The surface this antibody covers on its target, a DUF3221 domain-containing protein from Bacillaceae, has two parts. One is a set of strands where methionine, leucine and tryptophan side chains lie among glutamates. The other is a loop presenting an arginine and a tyrosine.

Target sequence: MKKYLIFSFILFFLLPTGCSVKGEYDIKGTVMEVESSSILVEDEKLGLIWLSLPDGTDGRDFEKGQSVTVWTDGKVRESYPLQGTALNIEIIK

Starting Fv sequence: VH: EVQLVQSGAEVKKPGESLKISCKGSGYTNYFVLIGWVRQMPGKGLEWMGIIFLNRSQKRYSPSFQGQVTISADKSITTAYLQWSSLKASDTAMYYCARLYFGPSNTSIHWGQGTLVTVSS VL: DIVMTQTPLSSPVTLGQPASISCRSSQSLDDDNGNSQLYWLQQRPGQPPRLLIYEASNRASGVPDRFSGSGAGTDFTLKISRVEAEDVGVYYCMQNDKNLITFGGGTKVEIK

Predicted starting complex, target first:
Amino acid sequence: MKKYLIFSFILFFLLPTGCSVKGEYDIKGTVMEVESSSILVEDEKLGLIWLSLPDGTDGRDFEKGQSVTVWTDGKVRESYPLQGTALNIEIIK
Amino acid sequence: EVQLVQSGAEVKKPGESLKISCKGSGYTNYFVLIGWVRQMPGKGLEWMGIIFLNRSQKRYSPSFQGQVTISADKSITTAYLQWSSLKASDTAMYYCARLYFGPSNTSIHWGQGTLVTVSS
Amino acid sequence: DIVMTQTPLSSPVTLGQPASISCRSSQSLDDDNGNSQLYWLQQRPGQPPRLLIYEASNRASGVPDRFSGSGAGTDFTLKISRVEAEDVGVYYCMQNDKNLITFGGGTKVEIK
């Protein structure tokens, strides 16, 4: 049990950021608001950002208070809140 | 039915400190953004800064950075604007506003204003 | 900083006649979705501001249809099709596109 957990930690540290085989998320945060085509997420570094959702994703399937990881197209409009585009979203837990 | 109630008018002398308040009610969202706006007598509107009430994260307009302090007390849903040493040029009407800039709608709810008069 | 320039500074108008207010920004306010981060506020004498128009052309709740907004990029217009006595006040454009909210200088609408 411990040996597999230690091995997993070591393997995780060997993957470089930005060049990982599975890619790194761009945003990790809490869902603060939901709309049919967008969710508002609070990220520790960025603050508040509205993320437009990919086709076929309904924002109302998310709940306020959920933790998410988000992959974006890397573009951010500097309104307040910020605005961006989610390419993929995963609920944590 | 968002409502913002500001503290009453103030008459002060230069060099005195002051803290004015903006108490909100009727919020349905976890996040609440409160902005402060100055309007000097006979002049236009100026953004001073904004605070995310739940986290007390704040951002000042460059001309107001270091001139005022914006703060919050989340337990009573209240934002504050504070001067450590007032100047005559601080004489103005001060408004607070709850801001919602969403992807499909925008709403802004305003307090009634607090008149601050600073005279020697 | 984005500079917002309004013209005219004062717009005296005969009751029932149209008024037109211009706002120009130093940079484009258009987002990638085709919306502009441009807003119009009304401030009646002795009152707090009121949101009239959001994202250049959408009327806020409770705003009469005699108010209309148009424009994109750097040039925006607020029109009042038939000015009423209650429309007296100062009108401000406002932007929220560059991580810093700023206002135009205001346009005073008054009945002549």

The structures and binding changes described here all come from computation, and none has been measured at the bench. Binder residues carry H: or L: for the heavy or light chain, target residues have no prefix, and numbering is sequential along each chain.

At the start, the heavy chain covers the strands, with CDR-H1 and CDR-H2 around Met32 and Leu48 and CDR-H3 at Glu35 and Trp50. The light chain meets the loop at Arg77 and Glu78, and both chains contact Tyr80. Each trial modifies the best design so far, the incumbent, and is compared with it.

Trial 1 combines H:R59Y with H:Y100I, and in silico it looks like a large downgrade. In the incumbent, H:Arg59 of CDR-H2 rests against Tyr80, while H:Tyr100 of CDR-H3 lies on Trp50 and hydrogen-bonds to Glu35. Isoleucine has neither the ring nor the hydroxyl for that job. The variant cannot be placed reliably, however, and either substitution could be responsible.

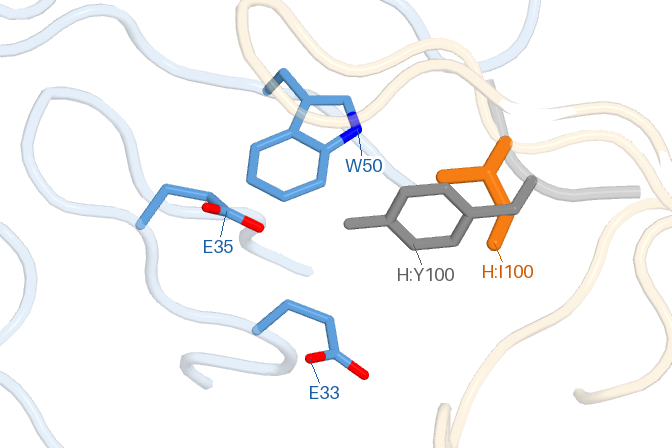
H:Y100I near Glu33, Glu35 and Trp50, with the old side chain in gray, the new one in orange and target residues in blue. Each close-up shows one of several predicted models, with close polar atoms joined by dashes; the text follows the consensus of the predictions, so the two can differ.

In trial 2, the L:Q37S variant is predicted to bind about as well as the incumbent. L:Gln37 of CDR-L1 only grazes Gln83, whereas the serine hydrogen-bonds to Arg77. That arginine also exchanges its salt bridge with L:Asp97 for one with L:Glu55, so gains and losses may cancel. The starting design stays.

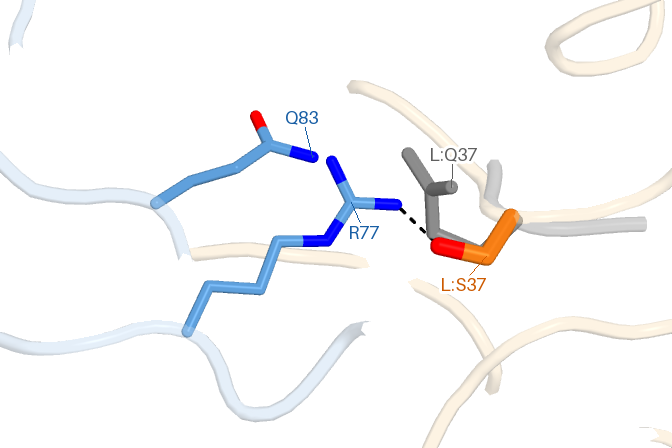
L:Q37S with the target's Arg77 and Gln83.

Trial 3 makes H:S104M and L:N96Y, and modelled binding moves sharply downward. Both replace small polar side chains that form hydrogen bonds: H:Ser104 of CDR-H3 to Glu35, and L:Asn96 of CDR-L3 to the Tyr80 backbone. Bulkier residues probably cannot reproduce that geometry, though their own contacts are uncertain.

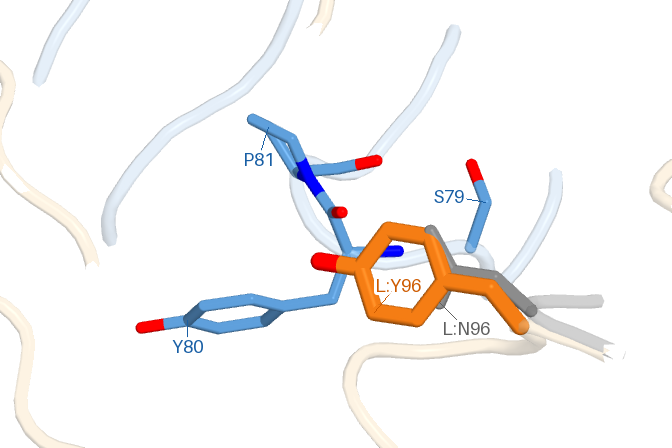
L:N96Y beside Ser79, Tyr80 and Pro81, with the variant laid onto the earlier design's pose.

Trial 4, H:S104K with L:L29I, computes as a downgrade. Lysine might seem a natural partner for Glu35, but it is much longer than the serine that already reaches that carboxylate. L:Leu29 of CDR-L1 makes only glancing contact with Arg77, though it may support its own loop. Without a dependable pose, both explanations remain open.

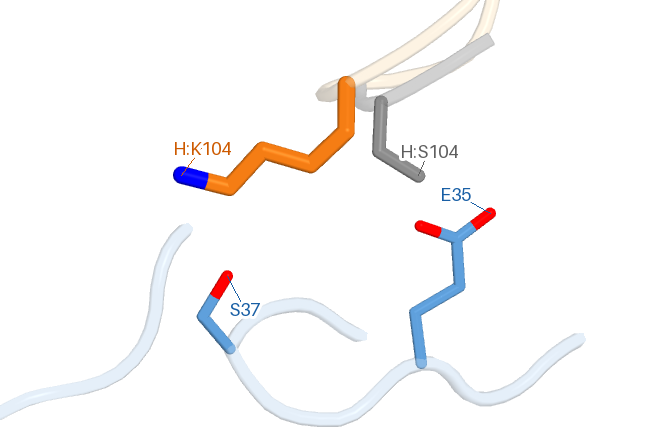
H:S104K with Glu35 and Ser37 of the target.

The variant in trial 5, H:N29Y with L:N96V, is expected to bind far less avidly than the incumbent. H:Asn29 of CDR-H1 has no consistent target contact here, while valine at L:96 removes the amide that bonds to the Tyr80 backbone. That makes the valine the likelier cause, but the model settles on no arrangement that could confirm it.

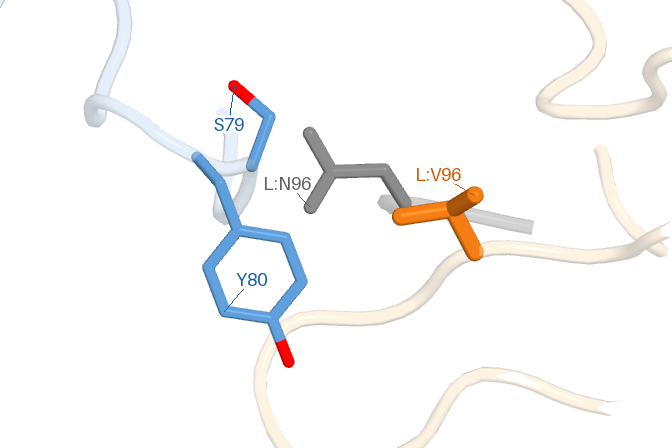
L:N96V next to Ser79 and Tyr80.

After H:P103R alone, in trial 6, predicted binding falls. H:Pro103 of CDR-H3 nestles against Glu35, Ser38 and Trp50, and the arginine variant has no trustworthy placement. Proline is compact and restricts the backbone, which plausibly matters more here than offering Glu35 a positive charge.

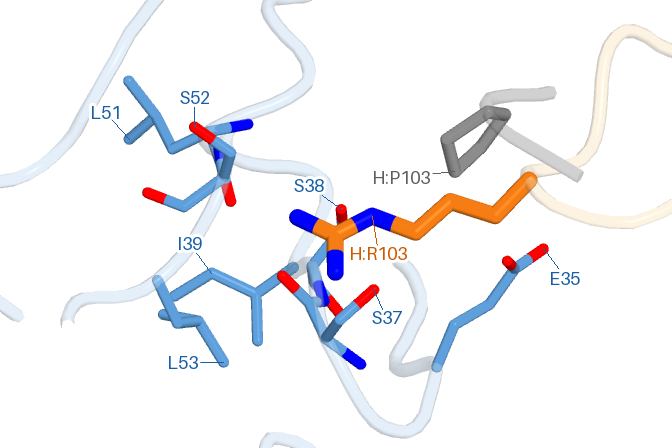
H:P103R laid onto the earlier design's pose, among target residues including Glu35, Ser38 and Ser52.

Trial 7 pairs H:Y30E with L:N96I and looks like a major step down in silico. H:Tyr30 of CDR-H1 lies against Met32 and Lys64. Glutamate could in principle pair with the lysine, but it is a poor partner for methionine, and isoleucine at L:96 has no side-chain group for hydrogen bonding. The new interface is too uncertain to apportion the loss.

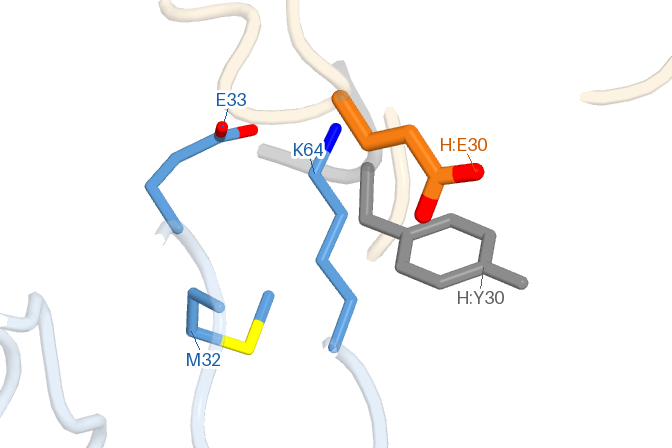
H:Y30E with Met32, Glu33 and Lys64.

With L:N96D and L:K98D, the trial 8 variant is predicted to bind much less avidly. Aspartate keeps the shape of L:Asn96 but cannot donate a hydrogen bond as the amide does. L:Lys98 brushes Glu78, so the pair also makes CDR-L3 more negative beside an acidic residue. Repulsion and a lost bond to Tyr80 are both plausible, although no firm pose emerges.

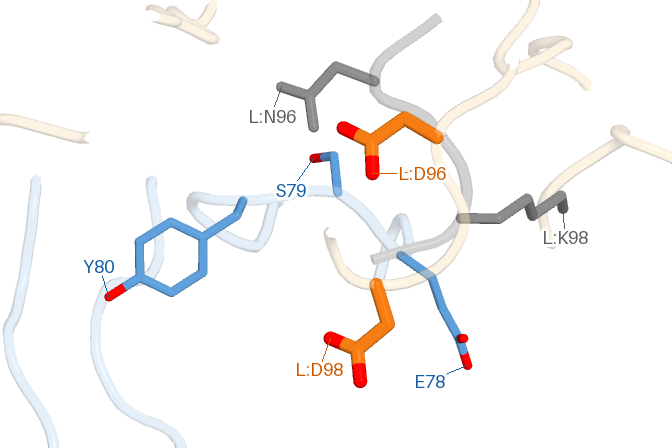
L:N96D and L:K98D beside Glu78, Ser79 and Tyr80.

Trial 9 introduces L:Q37L and L:N96I, and computed binding drops steeply. Two amides become hydrocarbons, one that skimmed Gln83 and one that bonded to the Tyr80 backbone, and the new contacts are unresolved. Since L:37 tolerates serine, suspicion falls on L:96, although leucine need not behave like serine.

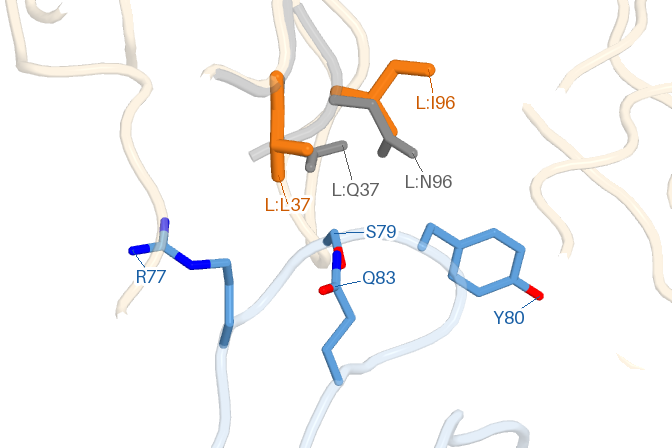
L:Q37L and L:N96I laid onto the earlier design's pose, with Arg77, Ser79, Tyr80 and Gln83.

Checked in silico, trial 10, H:F101W with L:D32E, is a step down. H:Phe101 of CDR-H3 hydrogen-bonds to Trp50 through its backbone, and L:Asp32 of CDR-L1 sits at the fringe of Arg77. Both substitutions keep the chemical class while adding size, so fit may be the problem, but the variant's position is too doubtful to tell.

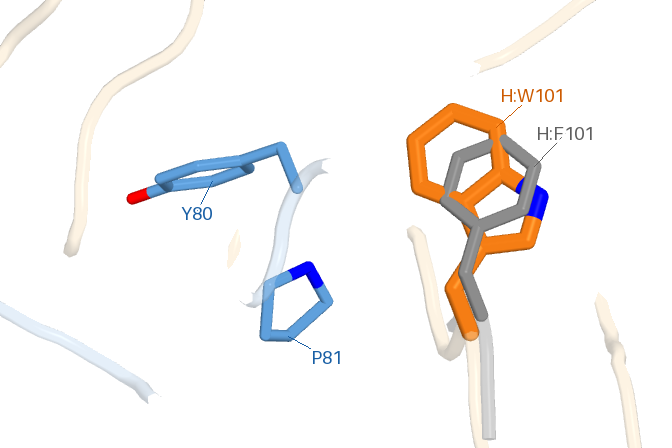
H:F101W with Tyr80 and Pro81.

In trial 11, the variant carrying H:F52D and L:Q37S is expected to bind more avidly than the incumbent. H:Phe52 of CDR-H2 lay against Met32, Glu42 and Leu48, whereas the aspartate puts a like charge near Glu42, which hardly explains a gain. H:Leu33 now reaches Leu48, perhaps compensating, and L:37 trades a marginal contact with Gln83 for one with Arg77. The serine alone was neutral, which points to the aspartate or to the combination. Both are carried forward.

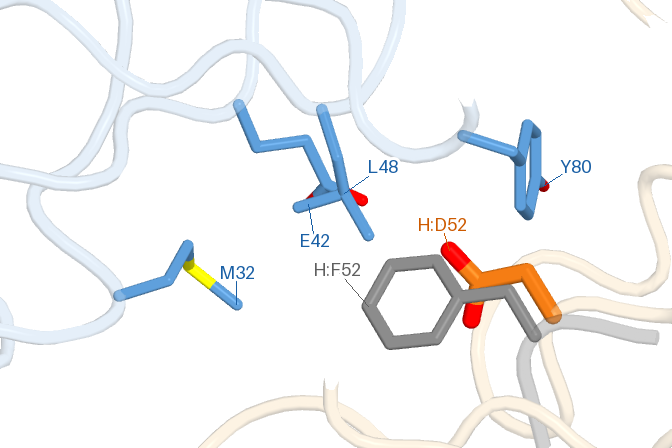
H:F52D among Met32, Glu42, Leu48 and Tyr80.

Trial 12 applies H:R55N and L:N96G, and per the model binding moves far downward. H:Arg55 of CDR-H2 lay along Glu42 and formed a salt bridge with it, while the asparagine merely brushes Tyr80. Glycine at L:96 gives up both the contact with Ser79 and the bond to the Tyr80 backbone. The binder shifts, taking H:Tyr30 from Lys64 and Gly65 toward Glu33 and Leu48, and H:Phe31 off Met32. This suggests that one or both of the replaced residues hold the interface in register.

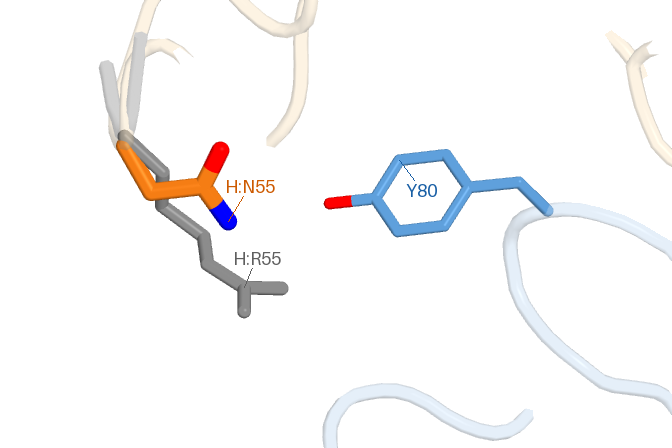
H:R55N and Tyr80, with the old binder laid onto the new pose.

Trial 13, H:R55H with H:F101L, looks like a downgrade in the model. Histidine still contacts and hydrogen-bonds to Glu42, but the salt bridge is gone. Leucine at H:101 loses the backbone bond to Trp50 and only skims Trp50, Tyr80 and Pro81. H:Pro103 also comes away from Glu35 and Ser38, and H:Leu33 from Leu48, so the loosening seems to spread beyond the substituted sites.

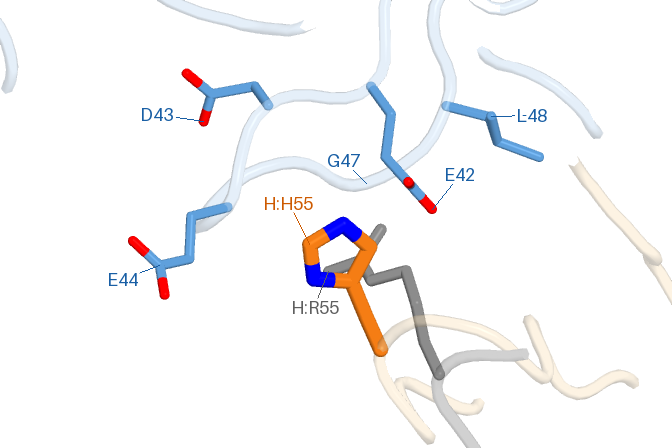
H:R55H with Glu42, Asp43, Glu44, Gly47 and Leu48.

The H:N29D and H:Y100N variant of trial 14 is predicted to bind far less avidly. In this incumbent H:Asn29 hydrogen-bonds to Glu33. Aspartate gains a salt bridge to Lys64 but sets its charge beside that glutamate. Asparagine at H:100 retains little of the tyrosine's contact with Trp50, and the neighbouring H:Phe101 backbone bond disappears, as does the H:Pro103 contact with Glu35. The ring may therefore help seat CDR-H3, though its effect is not isolated.

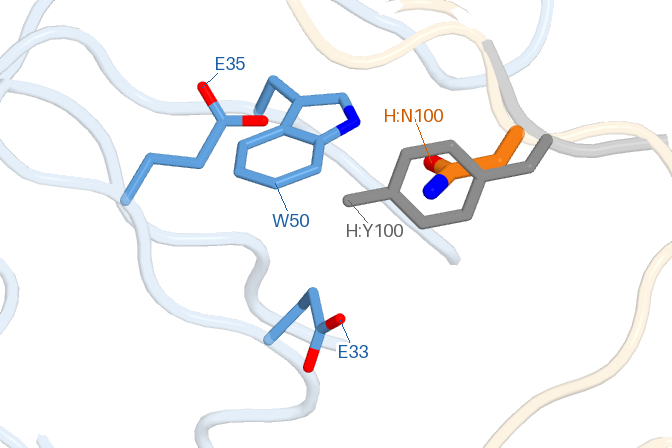
H:Y100N with Glu33, Glu35 and Trp50.

After H:Y30T and H:F101M in trial 15, modelled binding falls a long way. H:Tyr30 covered Met32, Lys64 and Gly65, but the threonine lies on Tyr80. Likewise, H:101 leaves Trp50 to rest against Ser79 and bond to it through the backbone. This is a different pose altogether, perhaps because the two rings helped secure the original one.

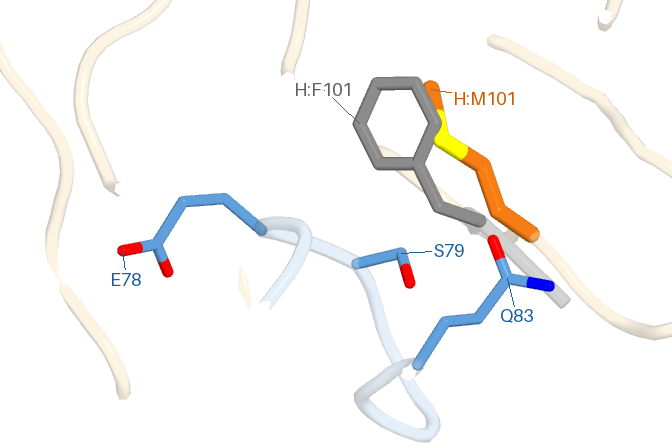
H:F101M near Glu78, Ser79 and Gln83, with the old binder laid onto the new pose.

Trial 16 combines H:R55K with H:F101M and computes as a downgrade. Lysine still touches Glu42 but forms no salt bridge, suggesting that arginine's reach and guanidinium geometry matter as well as its charge. Methionine keeps the backbone bond to Trp50, yet H:Pro103 loses Glu35 and Ser38, and L:Asn99 no longer rests on Glu78. The same H:Pro103 losses accompanied leucine in trial 13, hinting that phenylalanine braces CDR-H3, although H:55 changed both times.

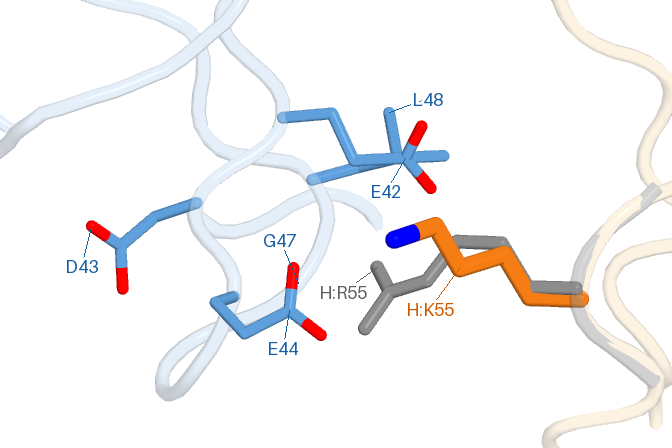
H:R55K near Glu42, Asp43, Glu44, Gly47 and Leu48.

In trial 17, the L:L100P variant is expected to bind more avidly than the incumbent. Neither leucine nor proline at this CDR-L3 position contacts the target consistently. Next door, L:Asn99 gains a hydrogen bond to the Glu78 backbone while losing its packing against that residue, and L:Lys98 loses its main-chain bond to it. Proline probably acts indirectly by shaping the loop, and it is kept.

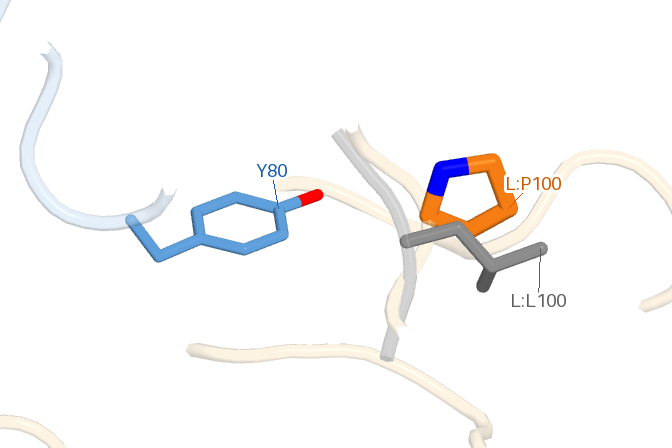
L:L100P with the target's Tyr80.

Trial 18 brings H:Y30M and L:D97Y, and predicted binding moves upward. Methionine covers Met32, Lys64 and Gly65 just as tyrosine did, so that patch does not appear to require a ring. In CDR-L3, L:Tyr97 replaces the salt bridge to Arg77 with packing and a backbone hydrogen bond, and an aromatic face generally suits arginine's flat guanidinium. L:Asn99 gains contact with Ser79, while L:Leu29 and L:Asp31 release Arg77. Both substitutions are kept, and neither can take the credit alone.

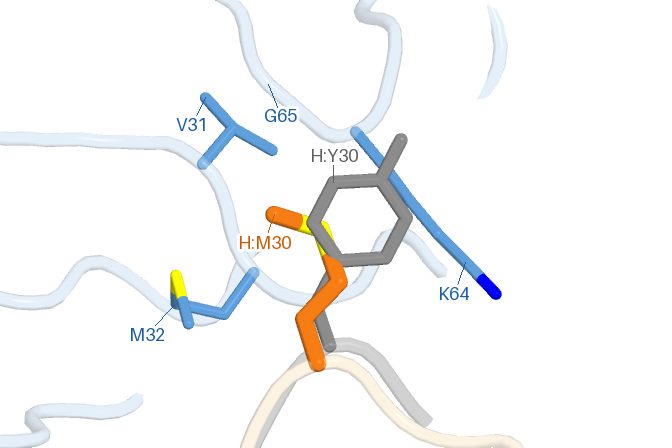
H:Y30M with Val31, Met32, Lys64 and Gly65.

The best design overall carries H:Y30M, H:F52D, L:Q37S, L:D97Y and L:L100P. It is predicted to bind far better than the start, and its interface is modelled with confidence.

Its sequence: VH: EVQLVQSGAEVKKPGESLKISCKGSGYTNMFVLIGWVRQMPGKGLEWMGIIDLNRSQKRYSPSFQGQVTISADKSITTAYLQWSSLKASDTAMYYCARLYFGPSNTSIHWGQGTLVTVSS VL: DIVMTQTPLSSPVTLGQPASISCRSSQSLDDDNGNSSLYWLQQRPGQPPRLLIYEASNRASGVPDRFSGSGAGTDFTLKISRVEAEDVGVYYCMQNYKNPITFGGGTKVEIK

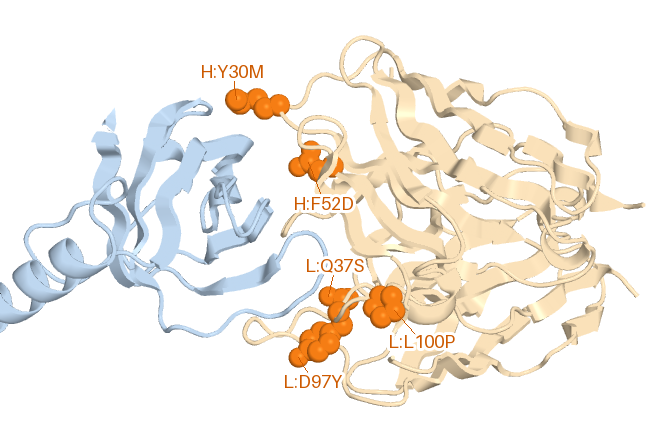
The whole final complex, with the target in pale blue, the binder in pale orange and side chains that differ from the start as orange spheres.

On the strands, the predictions favor sizeable hydrophobic side chains: H:Met30 and H:Phe31 over Met32 and its neighbours, with H:Leu33 spanning from Leu48 to Tyr80, where H:Ile50 joins it. The surrounding glutamates appear to want well-placed hydrogen-bond donors, namely H:Asn29 for Glu33, H:Ser104 for Glu35 and H:Arg55 for Glu42. Near Trp50, the favored CDR-H3 keeps H:Tyr100, H:Phe101 and the compact H:Pro103. Aspartate at H:52 belongs to the preferred design, for reasons its contacts leave unclear.

On the target's loop, the predictions favor L:Tyr97 against Arg77, L:Asn99 along the Glu78 backbone with proline following it, and the amide of L:Asn96 at the Tyr80 backbone. Every variant lacking that amide fares far worse, though each also carries a second substitution. The changes to avoid, on this computed evidence, are replacing L:Asn96 or H:Arg55, resizing the CDR-H3 aromatics, and putting long basic side chains at H:103 or H:104 simply because Glu35 is nearby.